Tuning a minibinder against a Kingella surface-adhesin E family protein

The starting design is a 64-residue minibinder with two helices. The second lies across the target's strands and neighboring loops, while the first touches loops at the edges of the site. The target is a surface-adhesin E family protein from Kingella, possibly just one domain of it. Every structure and binding outcome here is computed, not measured.

Target: MKKLSVLLCLLGLSGTGWAESLIIIGITNDGVLYGDLSSRTPNRAWFVYNYTKPQKLPFNPRKFYTQVKFYVEINCSTRQLAILTSISYSRSGRVIDNQTPQYPQLSYVTPGTWGEDMYQFVCHSYPQ

Starting binder: DEEIKEKNKKMYEISKAEVERRSKEFYDFLENNGGEDPEKEEELKQKVKKAFFVYKQYSLQMNR

Predicted structure:
């Protein structure tokens, strides 16, 4: 009886551990970019960008986002990157935009960009 | 590559302009038609959202 209750609690706790796998991979005056180690594969990872200032949605001027999560695919041999999913969050943590296009577009990564930081995180295994 | 950087900058500028254009079209429609055609309203909103996604894509390729 009590052993099943402990197992259910452990299953509930495992979901919360993933939030601690974010590491800083870039810092600018406008915000901080994190990479998610737990989601990283040879060609994909989740990333989180936290803005220092609220950003307006262009299709709803009464809504502001302070955080965006990107699911990103990277071709490490060609240095190309595509956003597969973009999710924007309000300061209170509500989803205020969520898009997953049917045909993601690749673009080339260049030095000195957020894309470069994402490329390095996925393709060159960022040290802890 | 200077050629790749220039292409990315051009696409960024094009996508930013497209967000502005689609946003203006959407808000002009809302001002002139206020709730009378909810299907067209949603269509125009989706065009702004799609343009905004493309803008975010190329924003990642600009210098920080």
């Amino acid at each position: 009886m009590k052993k099943l209750s402990v197992l259910l609690c452990l299953l509930g706790l495992s979901g919360t551990g993933w939030a601690e796998s974010l590491i800083i991979i870039g810092i600018t005056n406008d915000g901080v970019l994190y990479g998610d180690l737990s989601s990283r594969t040879p060609n994909r990872a989740w990333f989180v960008y936290n803005y220092t200032k609220p950003q307006k949605l262009p299709f709803n001027p009464r809504k502001f986002y302070t955080q965006v999560k990107f699911y990103v695919e990277i071709n490490c041999s060609t240095r190309q990157l595509a956003i597969l999913t973009s999710i924007s969050y309000s300061r209170s943590g509500r989803v205020i935009d969520n898009q997953t296009p049917q045909y993601p577009q690749l673009s080339y990564v260049t030095p000195g960009t957020w894309g470069e930081d994402m490329y390095q995180f996925v393709c060159h295994s960022y040290p802890q | 590559d200077e050629e790749i950087k220039e292409k990315n900058k051009k696409m960024y500028e094009i996508s930013k302009a497209e967000v502005e254009r689609r946003s203006k079209e959407f808000y002009d429609f809302l001002e002139n038609n206020g709730g009378e055609d909810p299907e067209k309203e949603e269509e125009l909103k989706q065009k702004v959202k799609k343009a905004f996604f493309v803008y975010k894509q190329y924003s990642l390729q600009m210098n920080r």

Each round makes a substitution in the binder and compares it with the reference, the best design so far.

Q: Binder Tyr27, in the first helix, rests on the target's Phe59 and Pro61 and hydrogen-bonds to its Asn60 backbone. Is tyrosine 27 to phenylalanine deleterious to binding?

A: Yes, it is predicted to be deleterious, and the starting design remains the reference. The ring still meets the target's loop, now including Pro58, but the hydrogen bond goes with the hydroxyl. That suggests this loop rewards a polar link to its backbone.

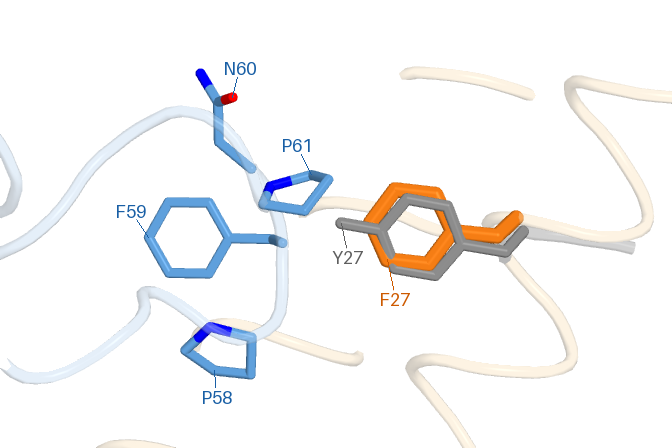
Tyrosine 27 to phenylalanine beside the target's Pro58 to Pro61, with the old side chain gray, the new one orange and target residues blue. Dashes in these pictures mark polar contacts in a single prediction; the text follows the consensus of the predictions, so the two can differ.

Q: Early in the first helix, binder Ile4 leans on the target's Tyr108 and Thr110. Is isoleucine 4 to alanine an upgrade or a downgrade?

A: Neither; it is modelled as a sideways move, so isoleucine stays. Alanine hardly reaches either target residue, implying that this peripheral packing contributes little.

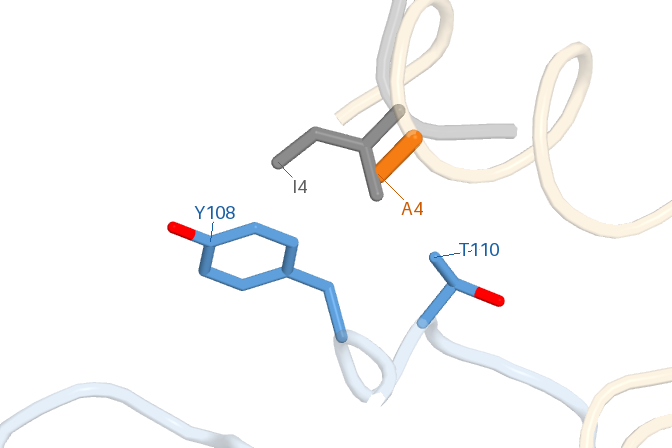
Isoleucine 4 to alanine, with the target's Tyr108 and Thr110.

Q: Next door, binder Lys5 lies against the target's Thr110. Is binding gained or reduced with lysine 5 to glutamine?

A: Neither; predicted binding is essentially unchanged, and lysine stays. Glutamine makes the same contact, which apparently needs no positive charge.

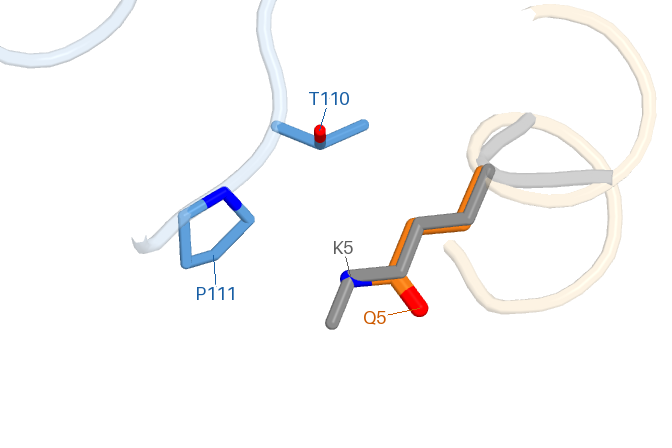
Lysine 5 to glutamine, with the target's Thr110 and Pro111.

Q: Binder Phe53, in the second helix, nestles among the target's Ile83, Ser86, Gln99 and Pro101. Phenylalanine 53 to proline: keep or toss?

A: Toss; predicted binding is far worse, and the binder can no longer be placed reliably on the target. Proline lacks the backbone NH that a helix needs, so it probably distorts the main binding helix as well as removing a large hydrophobic contact.

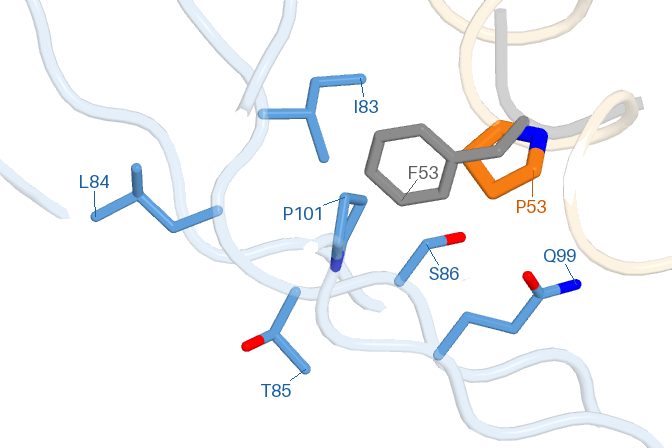
Phenylalanine 53 to proline, with the target's Ile83, Ser86, Gln99 and Pro101.

Q: Further along that helix, binder Tyr58 touches the target's Ser107. Would tyrosine 58 to phenylalanine make a stronger or weaker binder?

A: Neither; the two are computed to be comparable, and tyrosine stays. The ring keeps its contact, so the hydroxyl seems dispensable here.

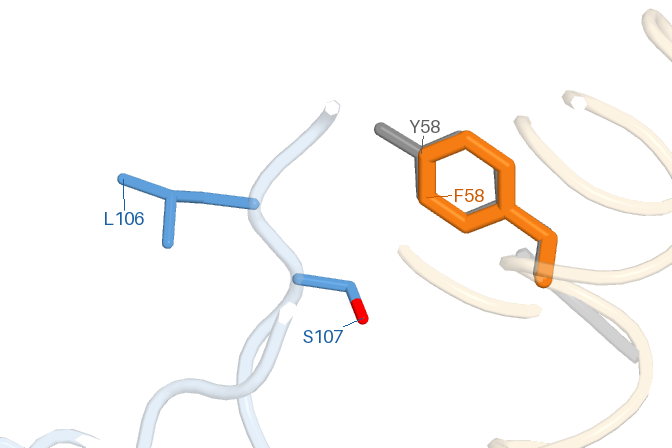
Tyrosine 58 to phenylalanine, with the target's Leu106 and Ser107.

Q: Binder Lys56 reaches from the second helix to the target's strands, hydrogen-bonding to Ser86 and forming a salt bridge with Asp97. Does lysine 56 to arginine enhance binding?

A: Yes, it enhances predicted binding, and this variant becomes the reference. Arginine gives up the salt bridge but hydrogen-bonds to the target's Ser86 and Ser88 and lies against its Val68. The broader, flat end of the side chain probably fills this space better than lysine's small tip.

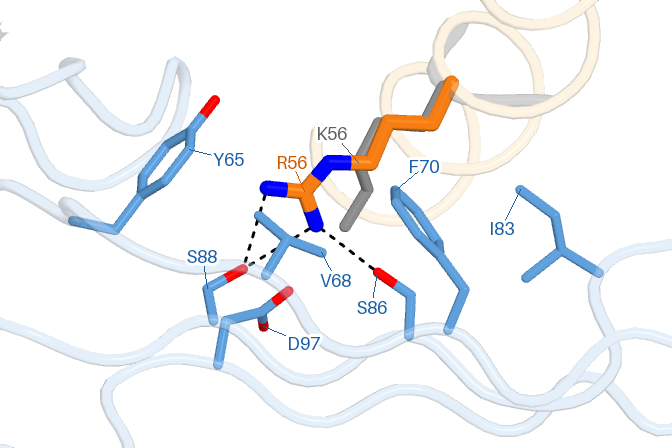
Lysine 56 to arginine, with the target's Val68, Ser86, Ser88 and Asp97.

Q: Binder Lys49, in the second helix, runs past the target's Phe59 and Gln99 and pairs with its Asp97. Is lysine 49 to leucine deleterious to binding?

A: Yes, the prediction is worse, so lysine stays. Leucine preserves the packing and a backbone hydrogen bond to the target's Gln99, but cannot make the salt bridge. Binder Arg56 takes up the target's Asp97 instead, apparently without making good the loss.

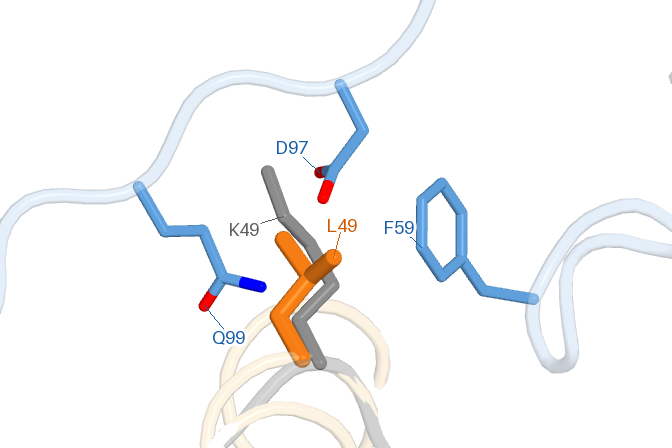
Lysine 49 to leucine, with the target's Phe59, Asp97 and Gln99.

Q: Binder Arg56 contacts the target's Val68, Ser86 and Ser88. Is arginine 56 to phenylalanine an upgrade or a downgrade?

A: Neither; it is a sideways move in the prediction, and arginine stays. The ring trades the serine hydrogen bonds for packing against the target's Val68, Phe70 and Ile83, while binder Gln57 loses some of its own hydrogen bonds. Arginine and phenylalanine both reach the target's Val68, hinting that filling this space matters more than charge.

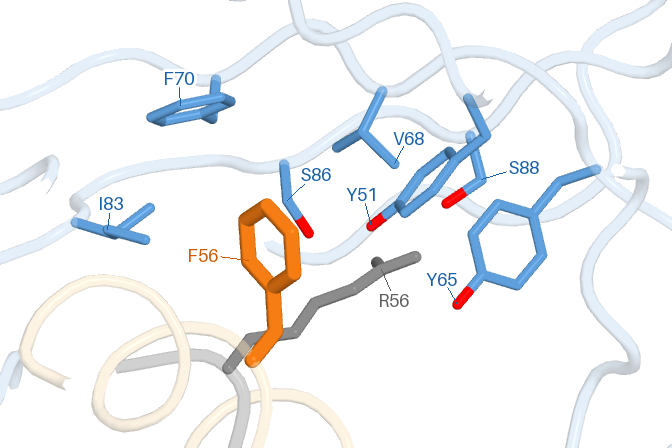
Arginine 56 to phenylalanine, with the target's Val68, Phe70, Ile83, Ser86 and Ser88.

Q: In the reference, binder Val54, also in the second helix, touches the target's Gln105. Is binding gained or reduced with valine 54 to glutamine?

A: Neither; computed binding is about the same, and valine stays. Glutamine hydrogen-bonds to the target's Gln105, but such a bond may only replace those the two amides would make with water.

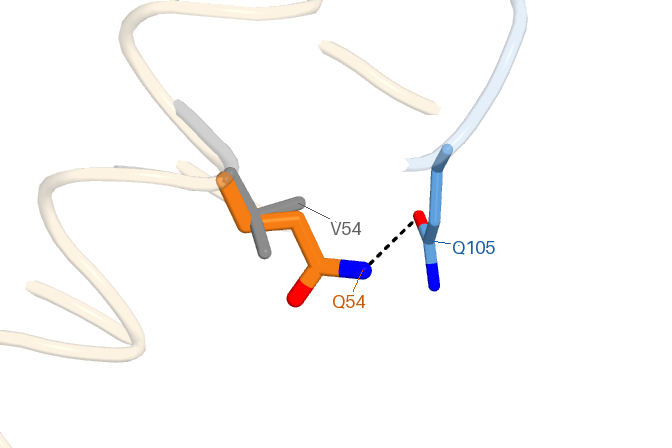
Valine 54 to glutamine, with the target's Gln105.

Q: Near the end of the second helix, binder Gln61 hydrogen-bonds to the target's Ser107. Glutamine 61 to leucine: keep or toss?

A: Keep; predicted binding improves, and the reference now carries both Arg56 and Leu61. Leucine settles against the target's Leu81, Ser107 and Val109, and its backbone hydrogen-bonds to the target's Thr110. Binder Gln57 gains packing nearby, and binder Tyr58 now hydrogen-bonds to the target's Ser107. This largely greasy patch probably suits a hydrocarbon side chain better than an amide.

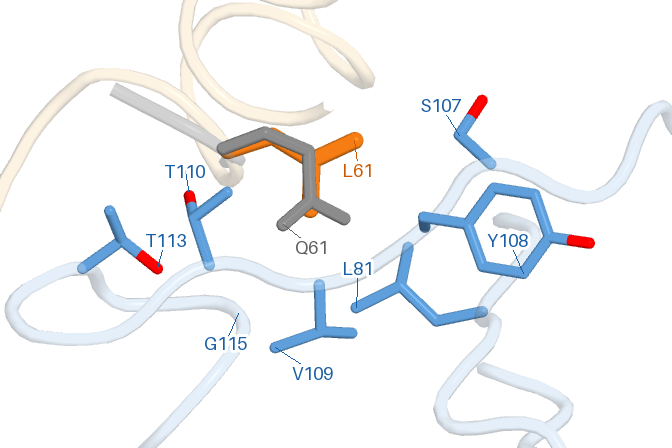
Glutamine 61 to leucine, with the target's Leu81, Ser107, Val109 and Thr110.

Q: Binder Phe53 still sits among the target's Ile83, Ser86, Gln99 and Pro101. Would phenylalanine 53 to leucine make a stronger or weaker binder?

A: Neither; it is expected to bind comparably, and phenylalanine stays. Leucine misses the target's Ser86 but keeps the other partners, while binder Leu61 loses its contacts with the target's Ser107 and Thr110. Set beside the proline result, this suggests a helix-friendly hydrophobic residue is enough, with or without a ring.

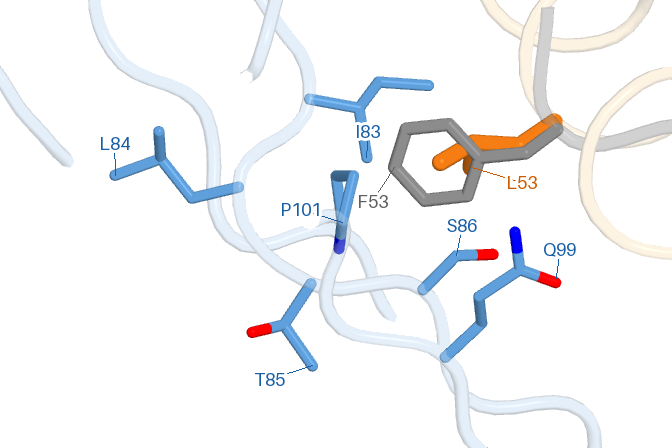
Phenylalanine 53 to leucine, with the target's Ile83, Ser86, Gln99 and Pro101.

Q: In the binder's short tail, Asn63 makes a backbone-to-backbone hydrogen bond with the target's Trp114. Does asparagine 63 to lysine enhance binding?

A: No, it reduces predicted binding, so asparagine stays. Lysine keeps that bond, forms a salt bridge with the target's Asp30 and lies against its Tyr49 and Trp114. Binder Tyr27 and Leu61 lose some contacts, but the Leu61 losses were tolerated in the previous round. The contacts offer no clear explanation.

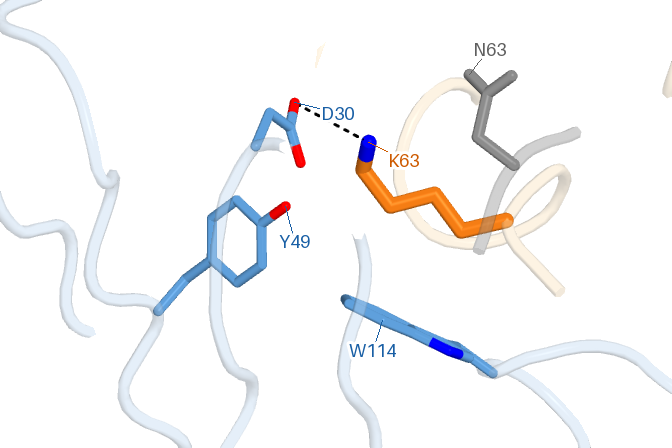
Asparagine 63 to lysine, with the target's Asp30, Tyr49 and Trp114.

Q: Binder Tyr58 now both touches and hydrogen-bonds to the target's Ser107. Is tyrosine 58 to isoleucine deleterious to binding?

A: No, it is modelled as neutral, and tyrosine stays. Isoleucine only grazes the serine, so neither the ring nor its hydrogen bond appears essential.

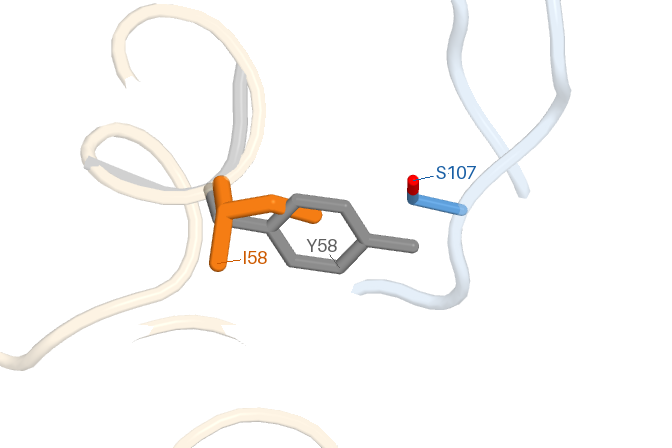
Tyrosine 58 to isoleucine, with the target's Ser107.

Q: With binder Leu61 in place and Tyr58 bonded to the target's Ser107, is tyrosine 58 to phenylalanine an upgrade or a downgrade?

A: Neither; it is again a predicted sideways move, and the reference holds. Phenylalanine makes scant contact with the serine, further evidence that little depends on this side chain.

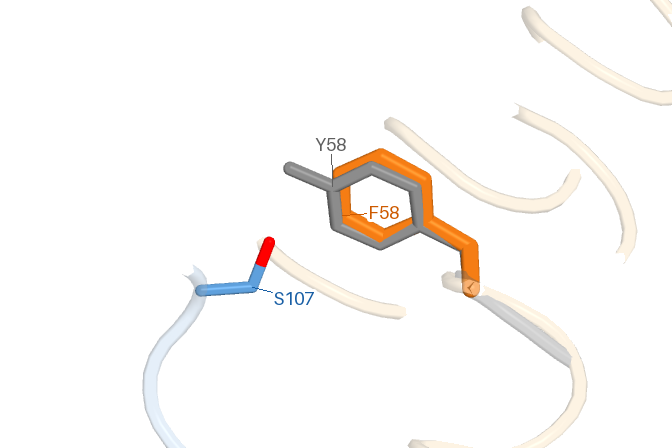
Tyrosine 58 to phenylalanine in the Leu61 design, with the target's Ser107.

Q: Binder Lys5 still rests on the target's Thr110. Is binding gained or reduced with lysine 5 to glutamate?

A: Neither; computed binding hardly changes, and lysine stays. Glutamate touches the same threonine. Positive, neutral and negative side chains all serve, probably because this edge has no charged partner in contact.

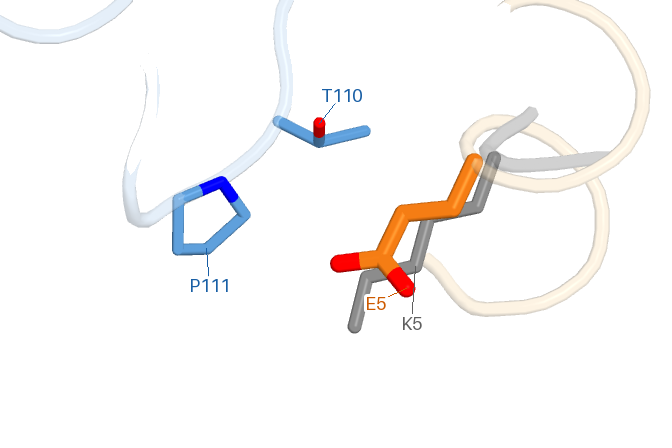
Lysine 5 to glutamate, with the target's Thr110 and Pro111.

Q: Binder Tyr27 now lies on the target's Pro58 and Pro61 and hydrogen-bonds to the backbone of its Pro58 and Asn60. Tyrosine 27 to histidine: keep or toss?

A: Either; predicted binding is about level, so tyrosine stays. Histidine retains the bond to the target's Pro58 and the contact with its Pro61. Though phenylalanine was tested in an earlier reference, the contrast suggests that this position needs a ring able to donate a hydrogen bond.

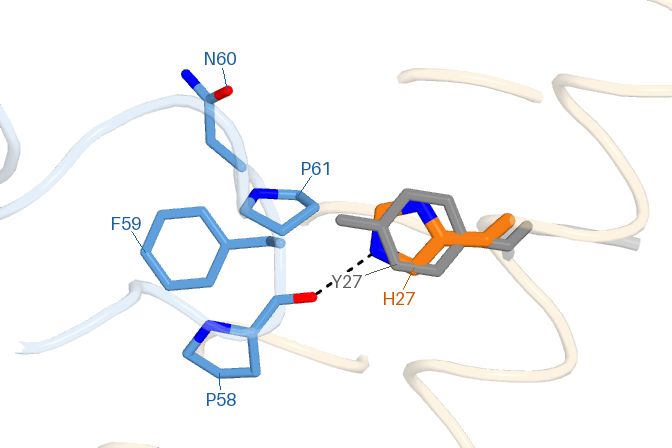
Tyrosine 27 to histidine, with the target's Pro58 to Pro61.

The best design overall carries lysine 56 to arginine and glutamine 61 to leucine. It is predicted to bind far better than the start, with a confidently modelled interface.

Final binder: DEEIKEKNKKMYEISKAEVERRSKEFYDFLENNGGEDPEKEEELKQKVKKAFFVYRQYSLLMNR

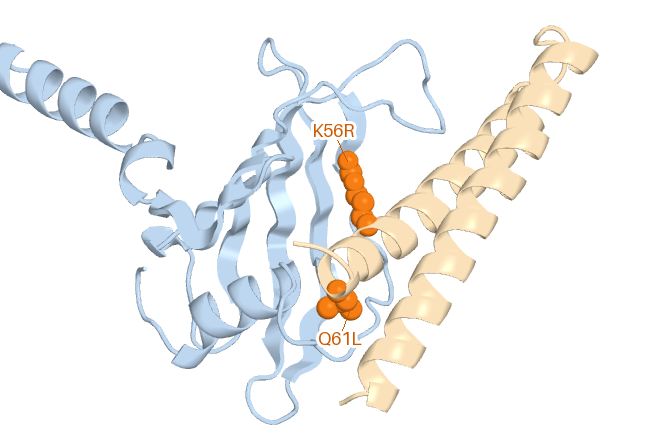
The final complex, with the target pale blue, the binder pale orange and side chains that differ from the start as orange spheres.

The predictions favor an unbroken second helix carrying most of the interface. On the binder, they favor a positive charge at 49 for the target's Asp97, phenylalanine or leucine at 53, a bulky arginine or phenylalanine at 56 reaching the target's Val68, and leucine at 61 against its Leu81 and Val109. In the first helix, position 27 does well with tyrosine or histidine bonded to the target's loop backbone. Binder Phe52, Gln57, Leu60 and Arg64 also make extensive modelled contacts, but were never varied.

Binder positions 4, 5, 54 and 58 tolerate the substitutions tried. The predictions argue against proline at 53, leucine at 49, lysine at 63, and a ring at 27 that cannot hydrogen-bond.